Antibody side chains at the surface of a GRAM domain protein

The target is a GRAM domain-containing protein from Eubacteriales, or possibly one domain of it: MKKNLFIVSFCYHGLLGGDIIADDNAITYKTGKLTIPANLRNLEMKYTDIAGITEDRALFLPAVTIHMRSGESYKFVVFFARKRFCELLRSHGVM

The starting binder is an antibody Fv: VH: EVQLLESGGGLVQPGGSLRLSCAASGFTIGSYLMAWVRQAPGKGLEWVSLLIAYDDSAYYADSVKGRFTISRDNSKNTLFLQMNRLRVEDTAVYFCVRASGPYFGPLDLWGRGTLVTVSS VL: DIQMTQSPSTLSASVGDRVTMTCRASQTIDDDLAWYQQKPGKAPKLLIYQASTLESGIPSRFSGSGSGTEFTLTISSLQPDDVATYYCQQSEFIWTFGLGTKVEIK

The two are predicted to dock like this:
């Protein structure tokens, strides 16, 4: 698995499996699940649009909440490399 | 007590199919990351597939992608591996495994294994 | 994918010897490293996780160390019951295993 790809579940009325792919400008959540609105199946979160993150839990599972400057928040269970995921965000100026 | 028990292995010709089952007792598989790991005779361990039982998201090693399907039946507390278009190189003992806790790293529970032999 | 390289492939030692084997990752995996013991015809058994934490019920003669890319499993005084193949496994990413170190008694 590539360092810039993270296996996640999006917390949206349940847990919806997908991937986060990080590039130089953004992280993008992608899922093949059709039970979620189309605009959330390919969710781009530009680093400049992220206000911060919170490390928390979904039940007993480790999770990261992405707080957007626009006021939305997106919560993801990160199954592998959670520390590296957070460090990647910090390296792009996200706190 | 807490255990995993695989079944469904056997002898099959190349191109054939098998379905492996893994019955769990003493815990609920729906609360864990479950997986299949295989070991060819005299060889090392190879991850095959995993299921995030929370959302039924499935992931596969490149060597089996498109041929194998991992699934579960929570009412029977059972994990499955459907293996299609089997090849000689799929010959192995298949272990059902549970990943430990929130780090999803250590495989703290292994079944006994079930042997799949793919041979003409 | 992360390659896990174990050495030596086979290790022969006498009862009572201190035995050391290594595992190297192709990139950093922090401390997300587990060690397993496997005897012929049996499933692997977890010995150590997070590089150095001993699993409950495992004898204290087993210890692990390392971080980043280089890891070591040590058996402080080899016993006949320790004849087995030992595998390392990383979990920083989707799991990959080393090819194993087979431990034998001379």

The site combines a hydrophobic patch, formed by target I7, L15, L61, P62, F79 and F80, with polar and charged residues such as S9, D19, K33 and R84. Numbering runs sequentially along each chain and follows no antibody scheme. The structures are computer models, and every effect on binding is predicted from them rather than measured. Each candidate is compared with the baseline, the best design so far.

What happens with heavy-chain P102→L and light-chain I94→L? The proline, in CDR-H3, rests on target P62, and the isoleucine, in CDR-L3, meets target M1, I7 and F80. Predicted affinity increases, and both replacements enter the baseline. L94 keeps the same partners while L102 only grazes P62, so the contacts do not explain the gain.

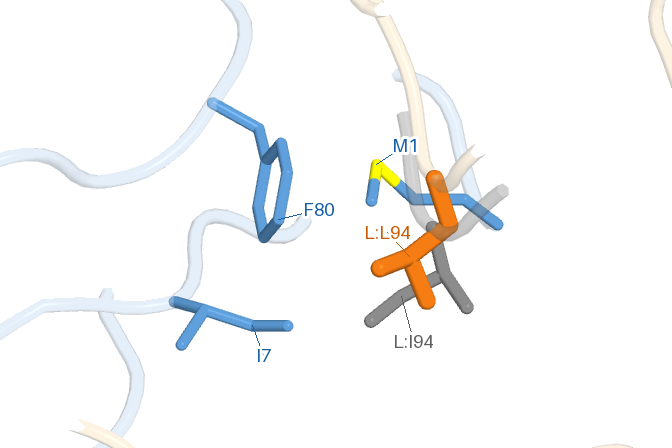
Light-chain I94→L is shown with the old side chain in gray, the new one in orange, and target M1, I7 and F80 in blue. The close-ups each come from a single predicted structure, whose polar contacts are dashed; a bond that most other predictions lack is treated as absent in the text.

How do heavy-chain A53→L and D55→L fare in CDR-H2? A53 has no steady partner, while D55 hydrogen-bonds to the backbone of target G17. The pair is computed to be strongly unfavorable. The candidate cannot be placed reliably on the target. Leucine cannot make that hydrogen bond, which may matter, but either replacement could be responsible.

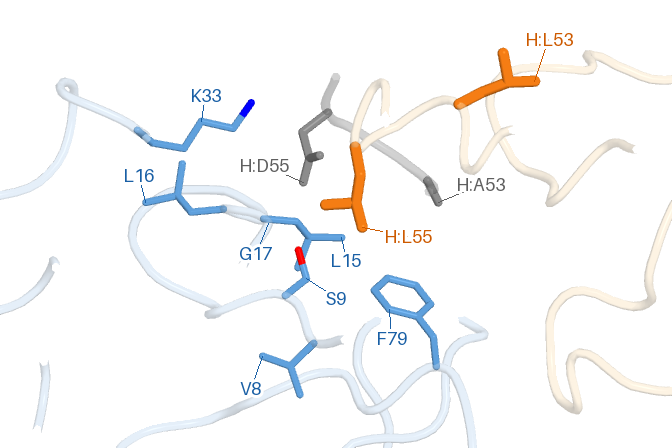
Heavy-chain A53→L and D55→L appear with target S9, L15, G17 and K33.

What does heavy-chain F104→L do? This CDR-H3 ring lies against target L61, P62 and F79. Predicted affinity decreases. No dependable model of the complex emerges, though a smaller side chain plausibly covers this patch less well.

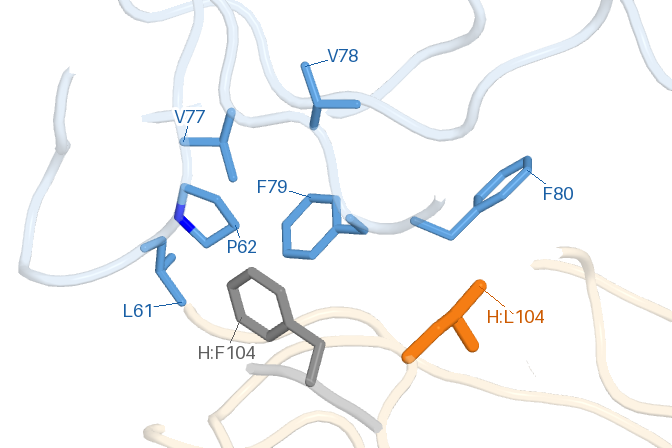
Heavy-chain F104→L appears with target L61, P62 and F79.

What about heavy-chain D55→E with Y59→T? D55 bonds to the target G17 backbone, and Y59, also in CDR-H2, leans on target I7. Predicted affinity decreases sharply. The new arrangement is uncertain. A longer acid might misplace the hydrogen bond, and threonine might fall short of I7.

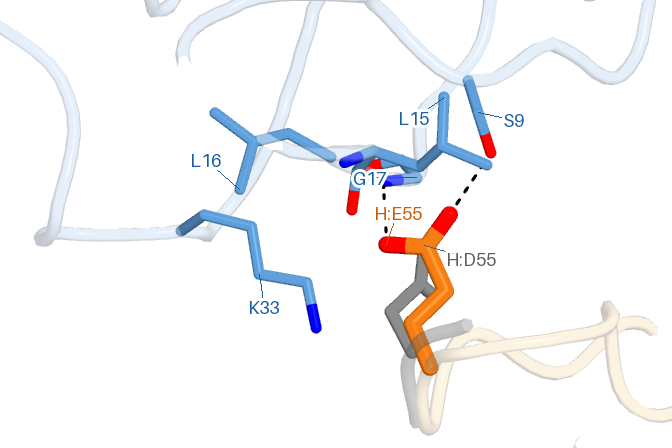
Heavy-chain D55→E is drawn with target S9, G17 and K33.

How does heavy-chain F104→Y affect the interface? The phenylalanine touches target L61, P62 and F79. The replacement is computed to be unfavorable. Tyrosine keeps L61 and F79 but loses P62, while heavy-chain D55 picks up target K33. The added hydroxyl probably suits these nonpolar surroundings poorly.

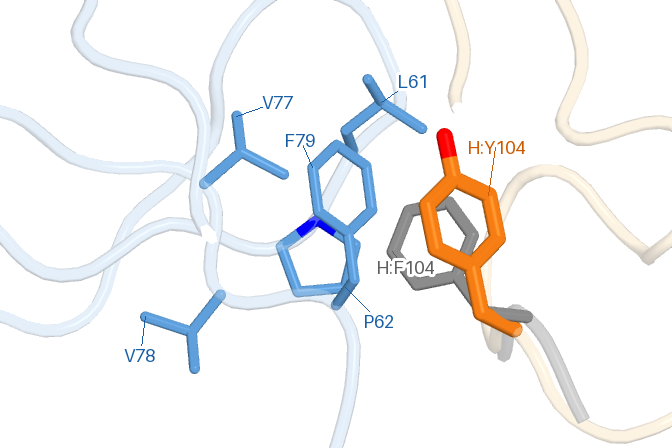
Heavy-chain F104→Y is shown beside target L61, P62 and F79.

What follows from heavy-chain S31→E and Y59→R? S31, in CDR-H1, has no steady target contact, and Y59 rests on target I7. Predicted affinity increases greatly, and this candidate becomes the baseline. R59 retains I7, hydrogen-bonds to the target G18 backbone and forms a salt bridge with target D19. Heavy-chain L33 also gains contact with target F80, while E31 finds no partner. Arginine seems well suited here, with a nonpolar stem for packing and a charged tip for polar bonds, although its effect is not separated from that of E31.

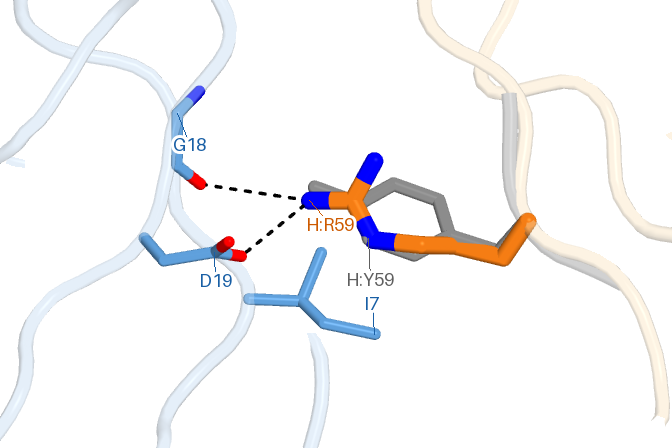
Heavy-chain Y59→R appears with target I7, G18 and D19.

What if heavy-chain Y103→F accompanies F104→L? Y103 just brushes target F79, while F104 meets target L61, P62 and F79. The combination is computed to be strongly unfavorable. F103 has no steady contact and L104 loses L61, although light-chain L94 gains target I7. Thinner CDR-H3 packing is a likely cause.

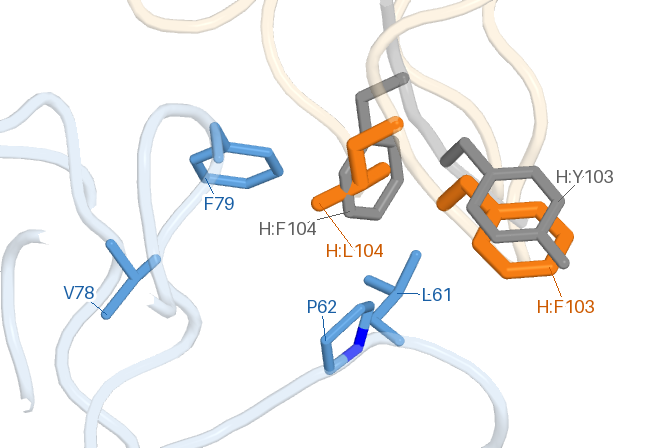
Heavy-chain Y103→F and F104→L are drawn with target L61, P62 and F79.

How does light-chain L94→F fare? In this baseline the leucine sits against target F80. There is a large decrease in predicted affinity. The new ring touches target I7 instead, and light-chain E92 and F93 lose their packing against target R84 and K3, respectively. The extra bulk may unsettle CDR-L3.

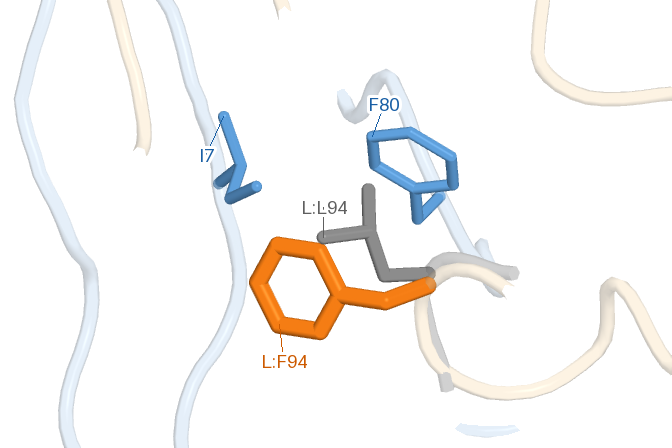
Light-chain L94→F appears with target I7 and F80.

What comes of heavy-chain D55→L with light-chain E92→M? D55 now hydrogen-bonds to target S9 and touches L15 and G17. E92, in CDR-L3, lies against target A81 and R84 and forms a salt bridge with the latter. Predicted affinity decreases steeply. The candidate's placement is unreliable, but neither nonpolar side chain could supply the polar bond it replaces, which may explain the loss.

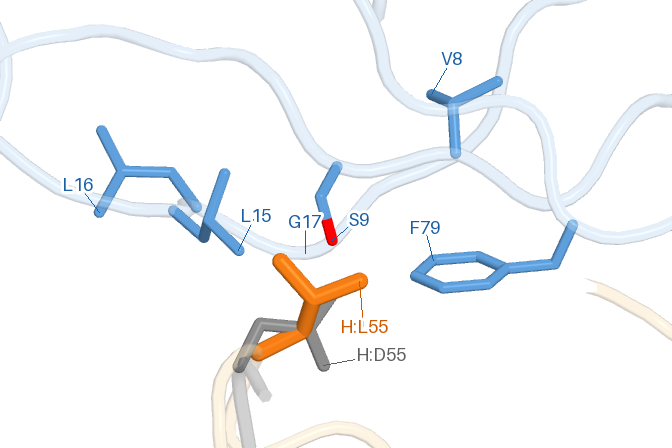
Heavy-chain D55→L is overlaid on the earlier design's pose, with target S9, L15 and G17.

And heavy-chain R59→L with light-chain E92→S? R59 engages target I7, G18 and D19, while E92 meets target A81 and R84. This pair is computed to be highly unfavorable. The new contacts cannot be read with confidence. Removing the charged partners of both D19 and R84 is a plausible reason.

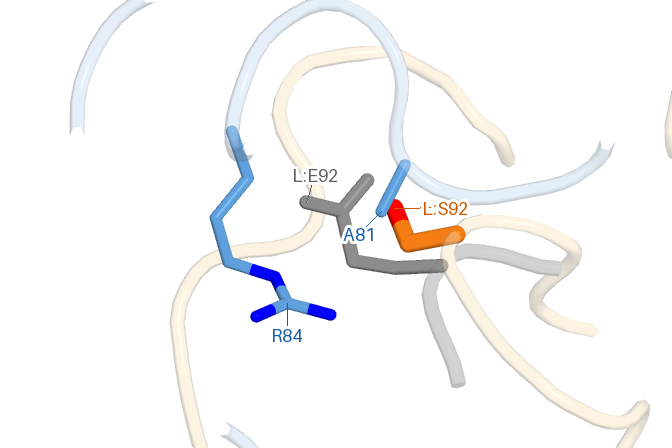
Light-chain E92→S is overlaid on the earlier design's pose, with target A81 and R84.

What does heavy-chain Y103→F do alone? The tyrosine makes only glancing contact with target F79. Predicted affinity decreases. Phenylalanine touches F79 just as lightly, and heavy-chain D55 gains target L16, so the contacts leave the cost of removing the hydroxyl unexplained.

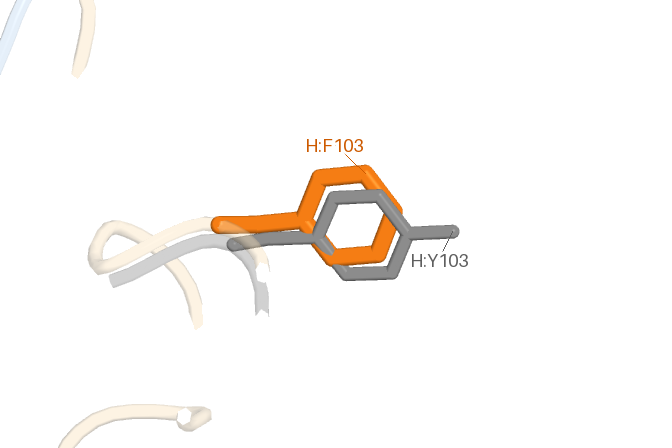
Heavy-chain Y103→F is shown with no target residue near enough to draw.

How do heavy-chain D55→Y and light-chain F93→Y work together? D55 bonds to target S9 and touches L15 and G17, while F93 lies along target K3 and R84. They are computed to be strongly unfavorable. No trustworthy arrangement is found. The site may prefer a short acid at heavy-chain 55, though the second replacement clouds that inference.

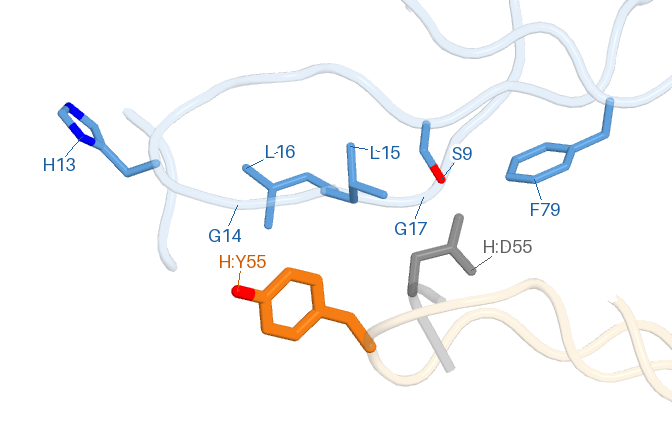
Heavy-chain D55→Y appears with target S9, L15 and G17.

What is the effect of heavy-chain I52→L? This CDR-H2 isoleucine contacts target F79. The replacement is computed to be favorable and joins the baseline. Leucine keeps F79 and reaches target I7, which light-chain L94 now touches too. Moving the branch point farther from the backbone apparently lets a side chain of equal size fit the patch more closely.

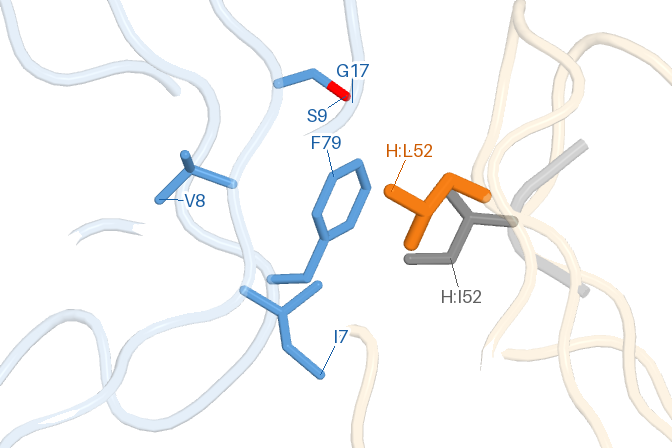
Heavy-chain I52→L is shown beside target I7, S9 and F79.

What happens with heavy-chain L50→Y? The leucine, in CDR-H2, presses against target F80. Predicted affinity decreases sharply. Tyrosine only skims target I7 and F80, and both heavy-chain R59 and light-chain L94 lose I7. The larger ring probably disrupts a closely fitted cluster.

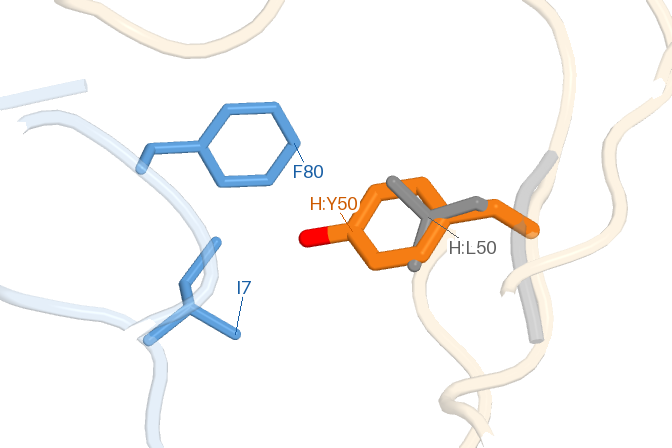
Heavy-chain L50→Y appears with target I7 and F80.

How does heavy-chain F104→L behave in the present baseline? The ring now reaches target V77 as well as L61, P62 and F79. The replacement is computed to be strongly unfavorable. Leucine holds only P62 and F79, suggesting that it is too small to span the patch.

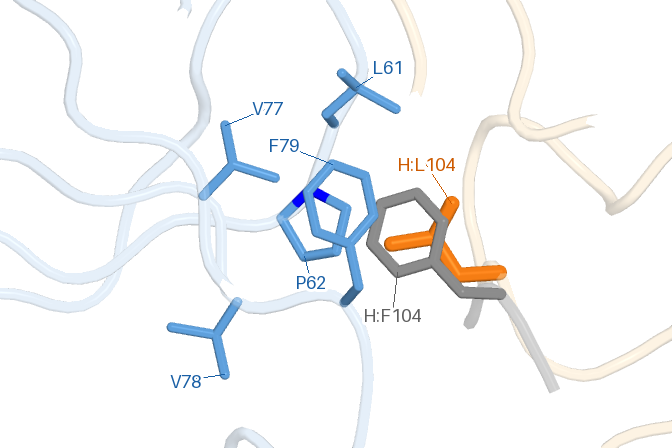
Heavy-chain F104→L is drawn with target L61, P62, V77 and F79.

And heavy-chain F104→Y in this setting? Phenylalanine starts with the same partners, target L61, P62, V77 and F79. Predicted affinity decreases. Tyrosine loses V77, although heavy-chain A53 gains target L61 and heavy-chain D56 forms a salt bridge with target K33. As before, the hydroxyl seems to cost the ring part of its hydrophobic fit.

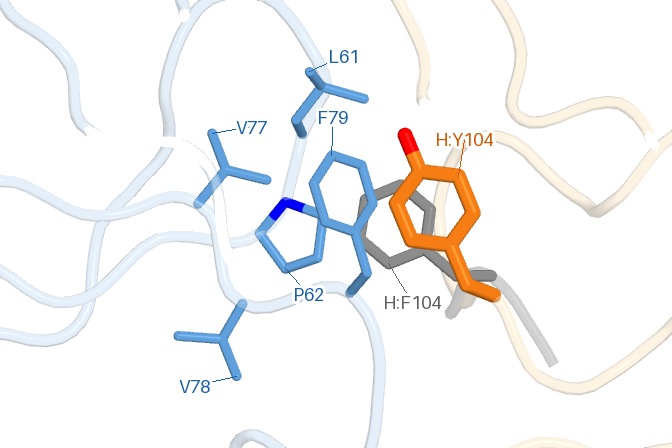
Heavy-chain F104→Y is drawn with target L61, P62, V77 and F79.

What does light-chain S91→P do? This CDR-L3 serine lightly touches target F80 and A81. Predicted affinity decreases greatly. Proline grazes only F80, and packing is lost between light-chain E92 and target R84 and between heavy-chain F104 and target V77. The backbone of heavy-chain L102 gains a hydrogen bond to target R57. Proline's rigidity may reshape the loop and shift the wider interface.

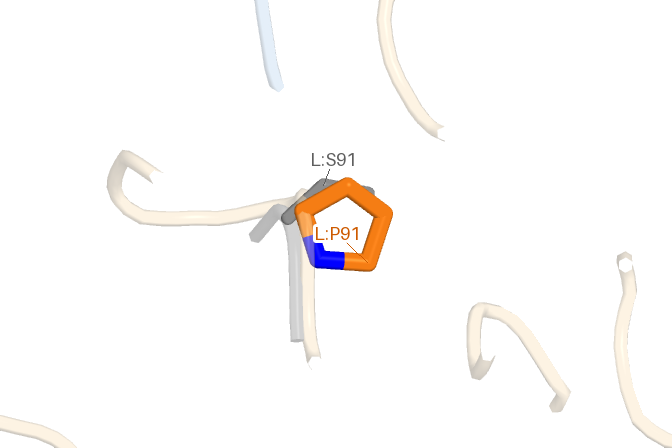
Light-chain S91→P is shown with no target residue near enough to draw.

The best design carries heavy-chain S31→E, I52→L, Y59→R and P102→L, together with light-chain I94→L. Its predicted affinity is far above that of the starting binder, and its interface is modelled with confidence. Its sequence is: VH: EVQLLESGGGLVQPGGSLRLSCAASGFTIGEYLMAWVRQAPGKGLEWVSLLLAYDDSARYADSVKGRFTISRDNSKNTLFLQMNRLRVEDTAVYFCVRASGLYFGPLDLWGRGTLVTVSS VL: DIQMTQSPSTLSASVGDRVTMTCRASQTIDDDLAWYQQKPGKAPKLLIYQASTLESGIPSRFSGSGSGTEFTLTISSLQPDDVATYYCQQSEFLWTFGLGTKVEIK

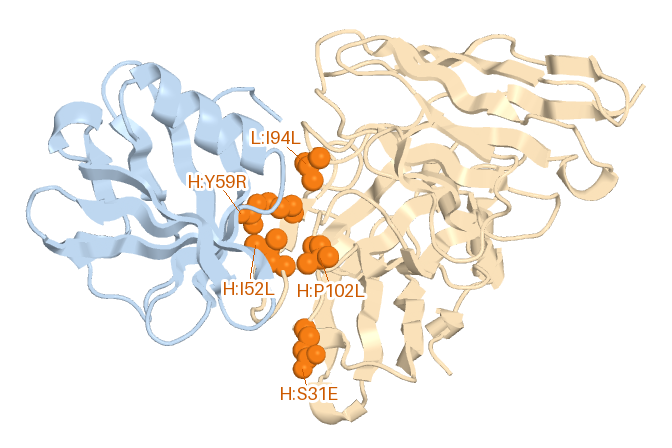
The whole final complex shows the target in pale blue, the binder in pale orange and the side chains that differ from the start as orange spheres.

The predictions favor a closely fitted hydrophobic center. Heavy-chain L33, L50 and L52 and light-chain L94 and W95 together cover target I7, F79 and F80, with leucine preferred to isoleucine at heavy-chain 52. At heavy-chain 104, phenylalanine spans target L61, P62, V77 and F79 and is favored over both leucine and tyrosine.

Around that center, the favored design supplies complementary charges: heavy-chain R59 for target D19 and the G18 backbone, heavy-chain D55 for target K33 and the G17 backbone, and light-chain E92 for target R84. These positions change only in paired replacements, so their individual importance is less certain. The predictions favor keeping these charges and heavy-chain Y103, while avoiding tyrosine at heavy-chain 50, phenylalanine at light-chain 94 and proline at light-chain 91.